Side-chain replacements in a nanobody against TPD1

The target was the TPD1 protein from Mesangiospermae.

Target sequence: MGFVVKCSKARSICMVSMAFALTVLLDVEDMNRIGKACSKEDIAIYTGEAAPLPSGIPSYAVQIMNKCSNDCSIANIRLHCGWFSSARLINPRLFRRLRYDDCLVNDGRPLPPATAISFQYANTFRYPLTVASLVCL

Starting nanobody, numbered sequentially along the chain: EVQLVESGGGVVQPGGSLRLSCAASGFTVSDDGMYWYRQAAGIERELIASIYPFGDTDYVDSVKGRFTISRDNSENTMYLQMNSLRAEDTGLYYCATIGMRGEDAFLVWGQGTLVTVSS

Predicted complex (target, then binder):
Amino acid sequence: MGFVVKCSKARSICMVSMAFALTVLLDVEDMNRIGKACSKEDIAIYTGEAAPLPSGIPSYAVQIMNKCSNDCSIANIRLHCGWFSSARLINPRLFRRLRYDDCLVNDGRPLPPATAISFQYANTFRYPLTVASLVCL
Amino acid sequence: EVQLVESGGGVVQPGGSLRLSCAASGFTVSDDGMYWYRQAAGIERELIASIYPFGDTDYVDSVKGRFTISRDNSENTMYLQMNSLRAEDTGLYYCATIGMRGEDAFLVWGQGTLVTVSS
């Protein structure tokens, strides 16, 4: 375990000073970033209309994509989802609500770069799904 | 507060076995992904095994077939069974899980337990 050492735009300066202070480079952020750098903007969520259920309940198709252009895999993707519910069964390994406003994507497994998962839900409401948190691996 | 405590490291001969334990508090071991990492001298910490809430597991190729990650919900503990140990398995072994501070996710680590495989 190390300190949190955050390098901003001045990391070229950190690179130049590597020779004099090894301990300055101990970083909880480095340990959290053992993998590649990524952010919430690397996850794209697309929602479109799908055929309604035979009962007439509206359906929506959701695609969640890791658009990272390098080799960053993104794990533990959580979405803001309110009281998400669906009249259509969704594979819980793909998407499920853990608690209010906290839905787990892909059972926490990494989503590799340039890949996506898809599912459909059925509800009278279209949920505004947004990324709440993630872990860059 | 999430805390992880590793135990079970020691010295073994090549071909031997060890079982590492990661006792968890402040969360339930089945609720989040949990991980084993190892760090050999002069090398970056390496993810070697993971287990997810539905029980799916992943392993790095160098340990597949030799190491098994598991958990015991009644003891709130994750394990790493290490069989057919090799000299290159020597290192500090850490367990880890996901911690949250607001919307920021980060890895929470244990202190590490030392495994030495020597002939």

All structures and binding changes here were computed rather than measured, and reflect how a structure prediction model rated each variant's interface.

The first step was F54N in the binder's CDR2. F54 lay against target P92, R93, R96 and D107, with a backbone hydrogen bond to D107. Predicted binding was reduced, so the starting design remained the baseline, the running best on which each step was built. The variant could not be placed reliably, but a small polar amide was probably a poor substitute for the ring's nonpolar surface.

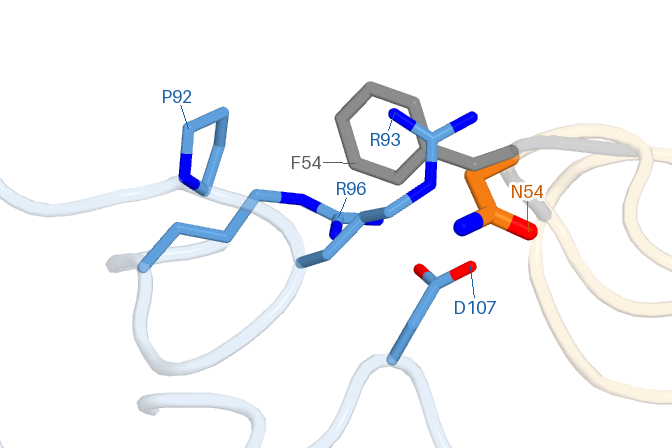
F54N overlaid on the baseline pose, with the old side chain gray, the new one orange, and target P92, R93, R96 and D107 blue. Each close-up shows one of several predicted models, with close polar atoms joined by dashes; the discussion ignores those that don't recur across predictions.

The second step combined P53I and D56I. Binder P53 rested on target D107, while binder D56 formed salt bridges with target R93 and R109, close to the like charge of D107. The pair was predicted to impair binding and was dropped. No dependable pose emerged, and either the lost charge or a reshaped loop could have been responsible.

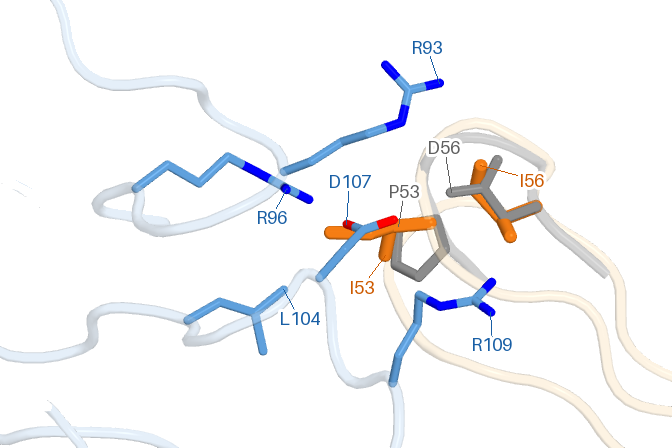
P53I and D56I on the baseline pose, with target R93, D107 and R109.

Next came D58E and E103D. Binder D58 paired with target R109, and E103 in CDR3 had a salt bridge to target K40 and a hydrogen bond to target H80. Together they were predicted to be harmful. The binding geometry was uncertain, but since both charges were preserved, side-chain length may have mattered at one or both sites.

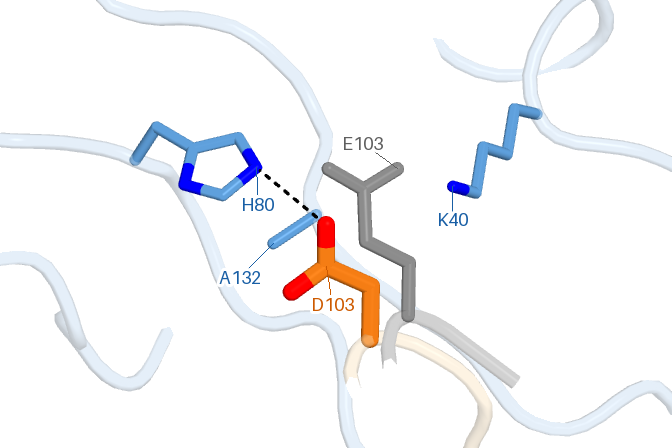
E103D with target K40, H80 and A132.

Step four paired P53R with F54N, changing two neighbours that both touched target D107. Predicted binding was reduced, and no trustworthy pose showed whether the arginine could reach that aspartate. F54N had already been unfavorable alone, so the effect of P53R could not be separated out.

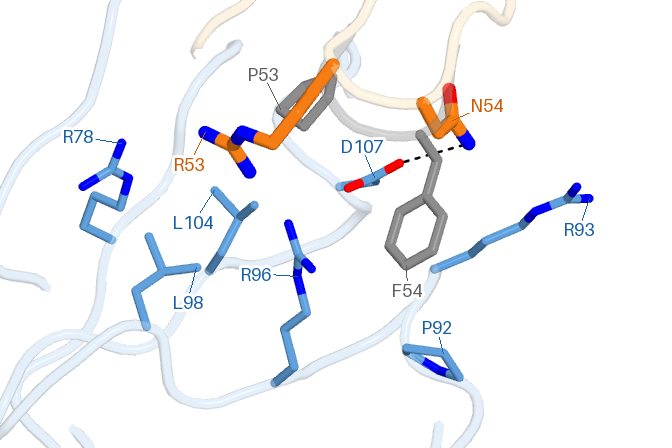
P53R and F54N among target R78, P92, R93, R96 and D107.

Step five made the replacement I98T in CDR3, where isoleucine sat against target N76 and V135. Predicted binding was improved, and this variant became the baseline. T98 kept the V135 contact and added a hydrogen bond to N76, although binder E103 lost its bond to target H80. Threonine likely suited this mixed patch by offering a methyl group to the valine and a hydroxyl to the amide.

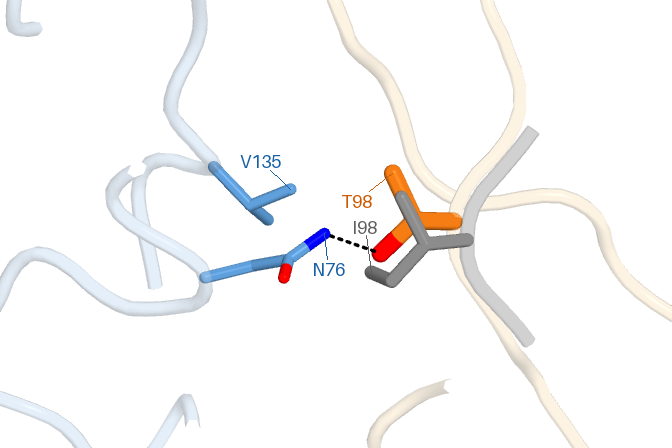
I98T beside target N76 and V135.

Step six tried R101G, at a CDR3 arginine with no consistent target contact. It was predicted to diminish binding sharply and was discarded. The variant had no reliable pose, and the contacts did not explain the loss. Glycine may have made the loop too flexible.

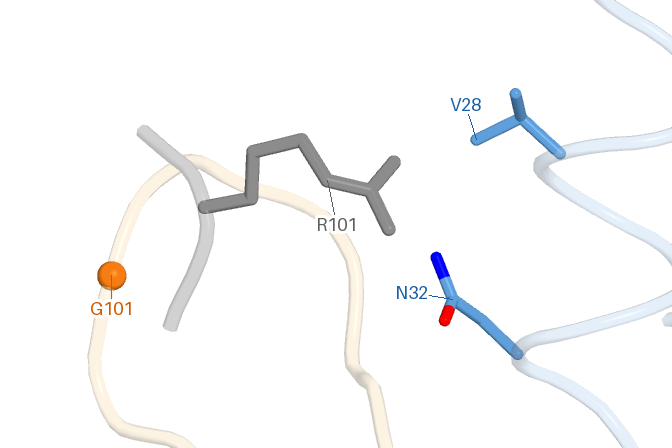
R101G on the baseline pose, with target V28 and N32.

In step seven, Y52F removed the hydroxyl from a CDR2 tyrosine lying along target G108, R109 and P110. Predicted binding was greatly reduced, leaving no credible placement. Since the ring was retained, the hydroxyl appeared to matter, though no hydrogen bond to the target had been seen that would explain why.

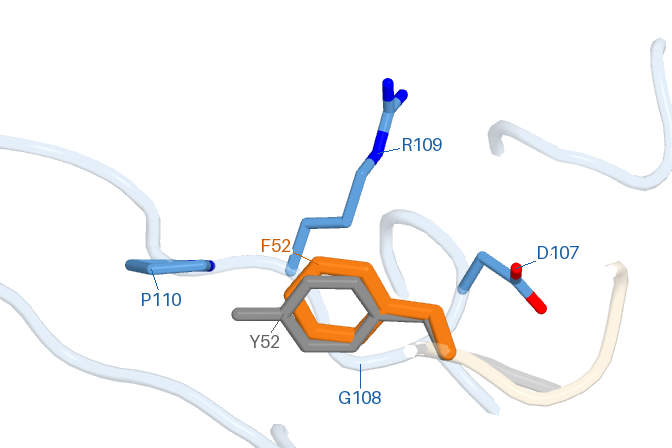
Y52F on the baseline pose, alongside target D107 through P110.

Step eight combined Y35R and D56A. Y35 in CDR1 only grazed target A75, whereas binder D56 bridged target R93 and R109. The combination was predicted to impair binding, and its pose was unresolved. Removing an acid and adding a base plausibly suited this arginine-rich surface poorly, but neither replacement was isolated.

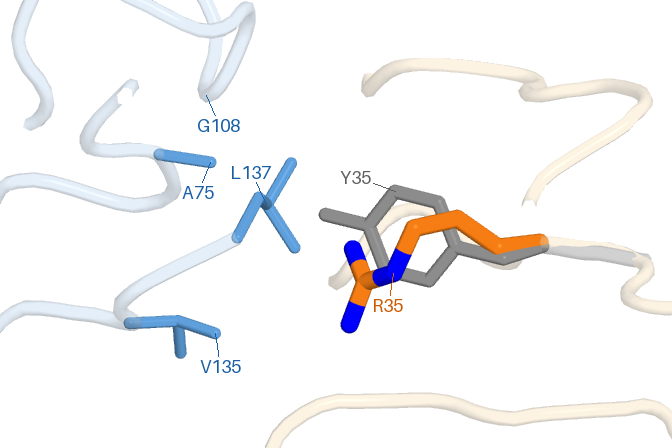
Y35R on the baseline pose, with target A75, G108, V135 and L137.

Step nine joined P53I to T98I, replacing the proline on target D107 and the threonine bonded to target N76. A large reduction in binding was predicted, with no settled pose. Isoleucine could not supply the hydroxyl gained in step five, and losing the proline may have added to the cost. The baseline kept both P53 and T98.

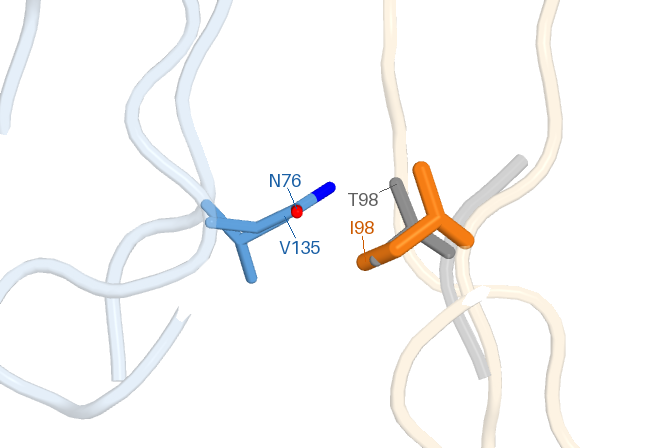
T98I next to target N76 and V135.

Step ten was F54L, at the ring that contacted target P92, R93, R96 and D107. This was predicted to boost binding, and it joined I98T in the baseline. Leucine retained all those contacts and the backbone hydrogen bond. Elsewhere, binder D31 gained a backbone hydrogen bond to target R78 and a salt bridge with target R99. The site apparently needed nonpolar bulk more than aromaticity, and the smaller leucine may have let CDR1 settle closer.

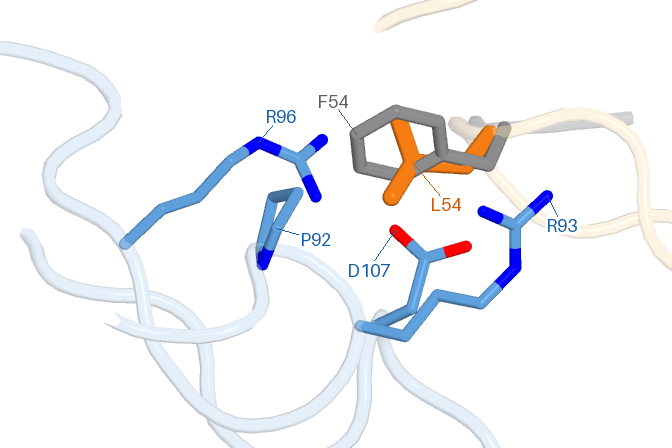
F54L against target P92, R93, R96 and D107.

Step eleven introduced L107Q in the binder's CDR3, where leucine leaned on target V135. The replacement was predicted to be harmful and was not kept. Glutamine found no lasting contact, the pose shifted, and binder E103 lost its salt bridge to target K40. The hydrophobic contact had probably helped position the loop.

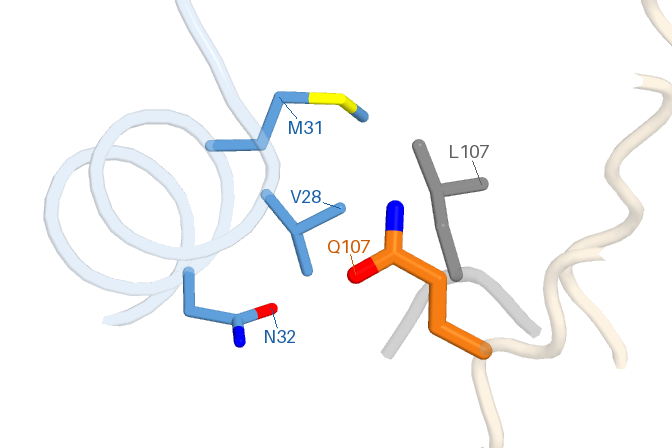
L107Q with target V28, M31 and N32, the old binder overlaid on the new pose.

Step twelve tested D31W at the CDR1 aspartate that now engaged target R78 and R99. Predicted binding was reduced. Tryptophan merely brushed R78, and both the salt bridge and the backbone hydrogen bond disappeared. A small acid seemed a better match for these arginines than a bulky neutral ring.

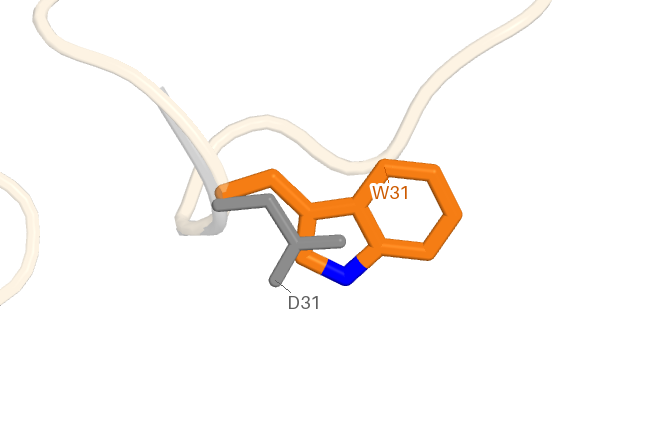
D31W, the old binder overlaid on the new pose, with no target residue close enough to draw.

Step thirteen, L54N, replaced the leucine nestled against target P92, R93, R96 and D107. It was predicted to impair binding severely and gave no dependable pose. Asparagine is close to leucine in size, so the three residues tried here pointed to hydrophobicity as the requirement, probably for covering the proline and the arginines' aliphatic stems.

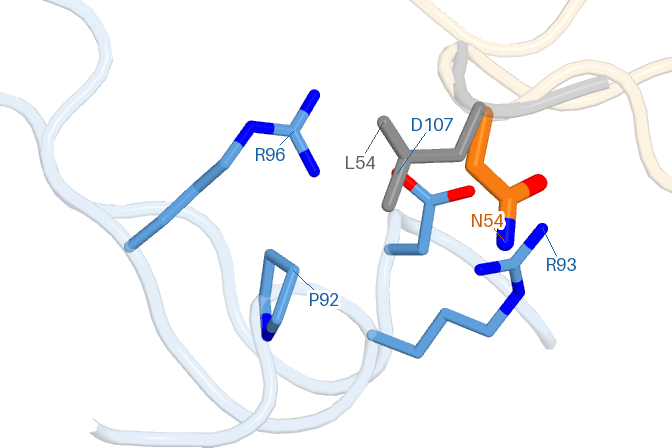
L54N on the baseline pose, with target P92, R93, R96 and D107.

Step fourteen made P53I alone, at the proline touching target D107. Predicted binding was much reduced, and the variant could not be positioned with confidence. Proline restricts the backbone and may have held CDR2 in shape, or larger residues may simply not have fitted. Either reading agreed with the earlier pairs containing P53I or P53R.

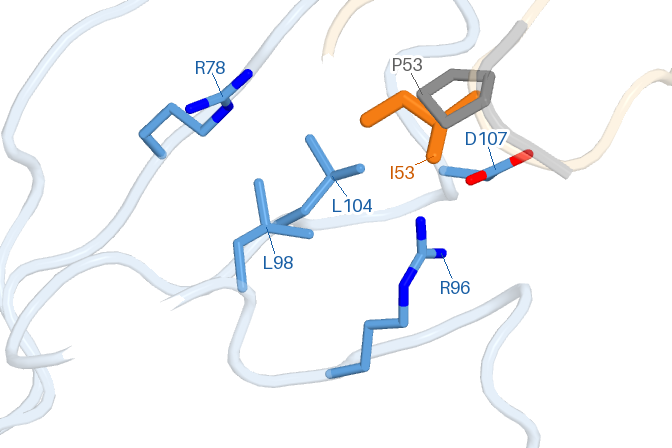
P53I on the baseline pose, near target R78, R96, L98, L104 and D107.

Step fifteen combined G55E and R101L. Binder G55 lightly touched target D107, and in this baseline binder R101 formed a salt bridge with target D30. The pair was predicted to diminish binding. Neither new residue held a steady contact, although binder F106 gained packing against target N32 and binder L107 a backbone-to-backbone hydrogen bond with it. The lost salt bridge or an extra acid near D107 could have outweighed those gains.

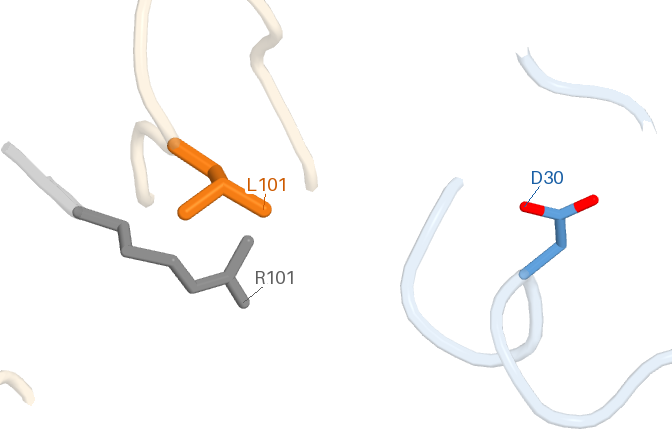
R101L with target D30.

Step sixteen isolated D56I, at the aspartate paired with target R93 and R109. It was predicted to be very harmful, and no reliable pose was found. Attraction to the arginines probably mattered more than any repulsion from target D107, consistent with both earlier pairs that removed this acid.

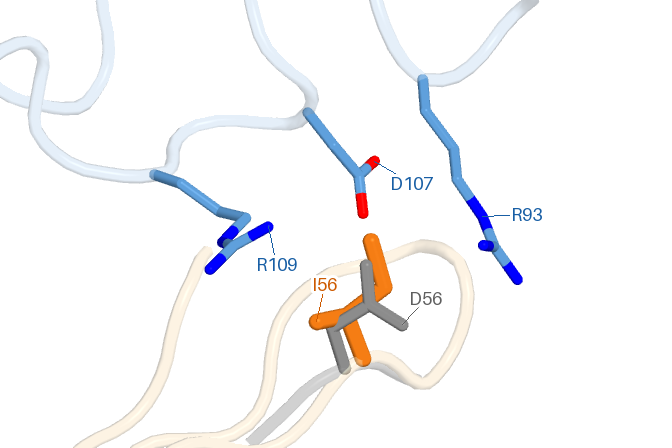
D56I with target R93, D107 and R109.

Step seventeen tried Y52E, at the tyrosine covering target G108, R109 and P110. Predicted binding was strongly reduced, and the placement was uncertain. Glutamate might in principle have paired with R109, but it lacked the ring's broad surface. Taken with Y52F, this suggested that both ring and hydroxyl counted.

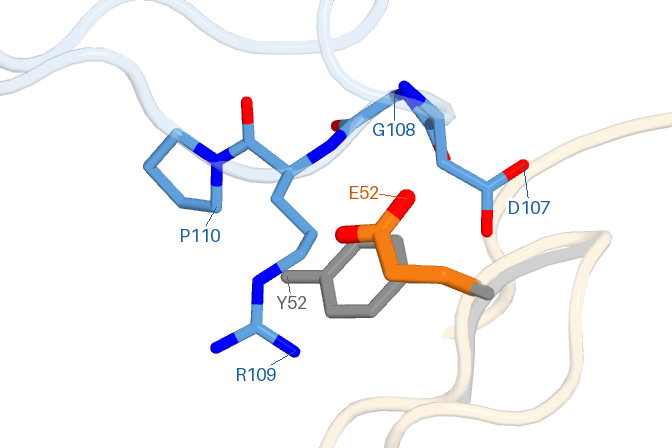
Y52E on the baseline pose, beside target D107 through P110.

Step eighteen brought R101H and F106E together in CDR3. R101 had its salt bridge to target D30, while F106 had no persistent target contact. Predicted binding was greatly improved, and both replacements entered the baseline. H101 hydrogen-bonded to target N76, and E106 just skimmed target V135. Binder D32 gained a hydrogen bond to N76, and binder T98 and G102 gained backbone hydrogen bonds to target N76 and S133, respectively. CDR3 seemed to have settled into a polar network around N76, though neither replacement could be credited alone.

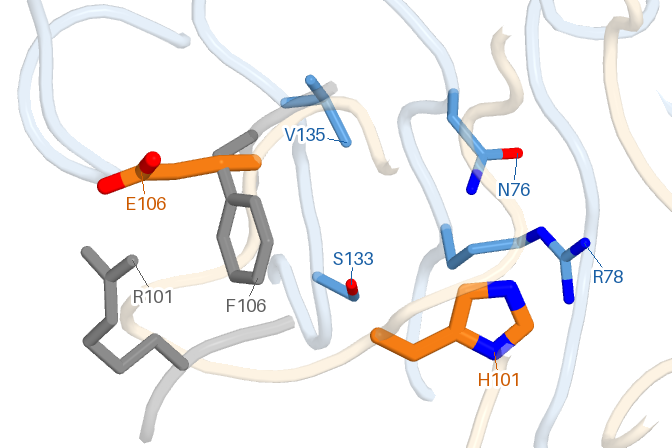
R101H and F106E with target N76, R78, S133 and V135, the old binder overlaid on the new pose.

The best design overall carried F54L, I98T, R101H and F106E. Its interface was modelled with confidence, and its predicted binding was greatly improved over the start.

Final sequence: EVQLVESGGGVVQPGGSLRLSCAASGFTVSDDGMYWYRQAAGIERELIASIYPLGDTDYVDSVKGRFTISRDNSENTMYLQMNSLRAEDTGLYYCATTGMHGEDAELVWGQGTLVTVSS

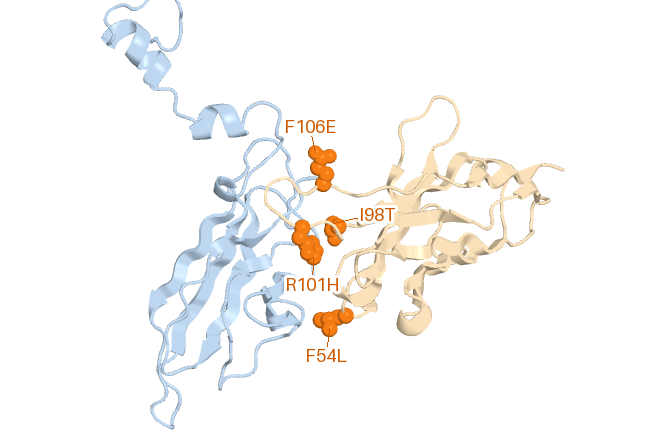
The final complex, with the target pale blue, the binder pale orange and side chains that differ from the start as orange spheres.

Against this target, the predictions favored binder acids facing the basic residues: D31 at target R99, D32 at R78, D56 at R93 and R109, D58 at R109, and D104 at K36. Of these, only D31 and D56 were tested individually. For packing, they favored a CDR2 with tyrosine at 52 over target G108 to P110, proline at 53 against target L104 and D107, and a hydrophobic residue at 54, preferably leucine. In CDR3 they favored a small hydrogen-bonding threonine at 98 beside target N76, histidine at 101 together with glutamate at 106, and a nonpolar leucine at 107, which ended up against target L137.

The predictions argued against polar amides at binder positions 54 and 107, neutral replacements for the acids at 31 and 56, isoleucine at 53 and glycine at 101. Even conservative changes were unfavorable in the case of Y52F and the D58E and E103D pair, so the modelled interface appeared to need side chains of a particular shape and reach as well as a matching charge.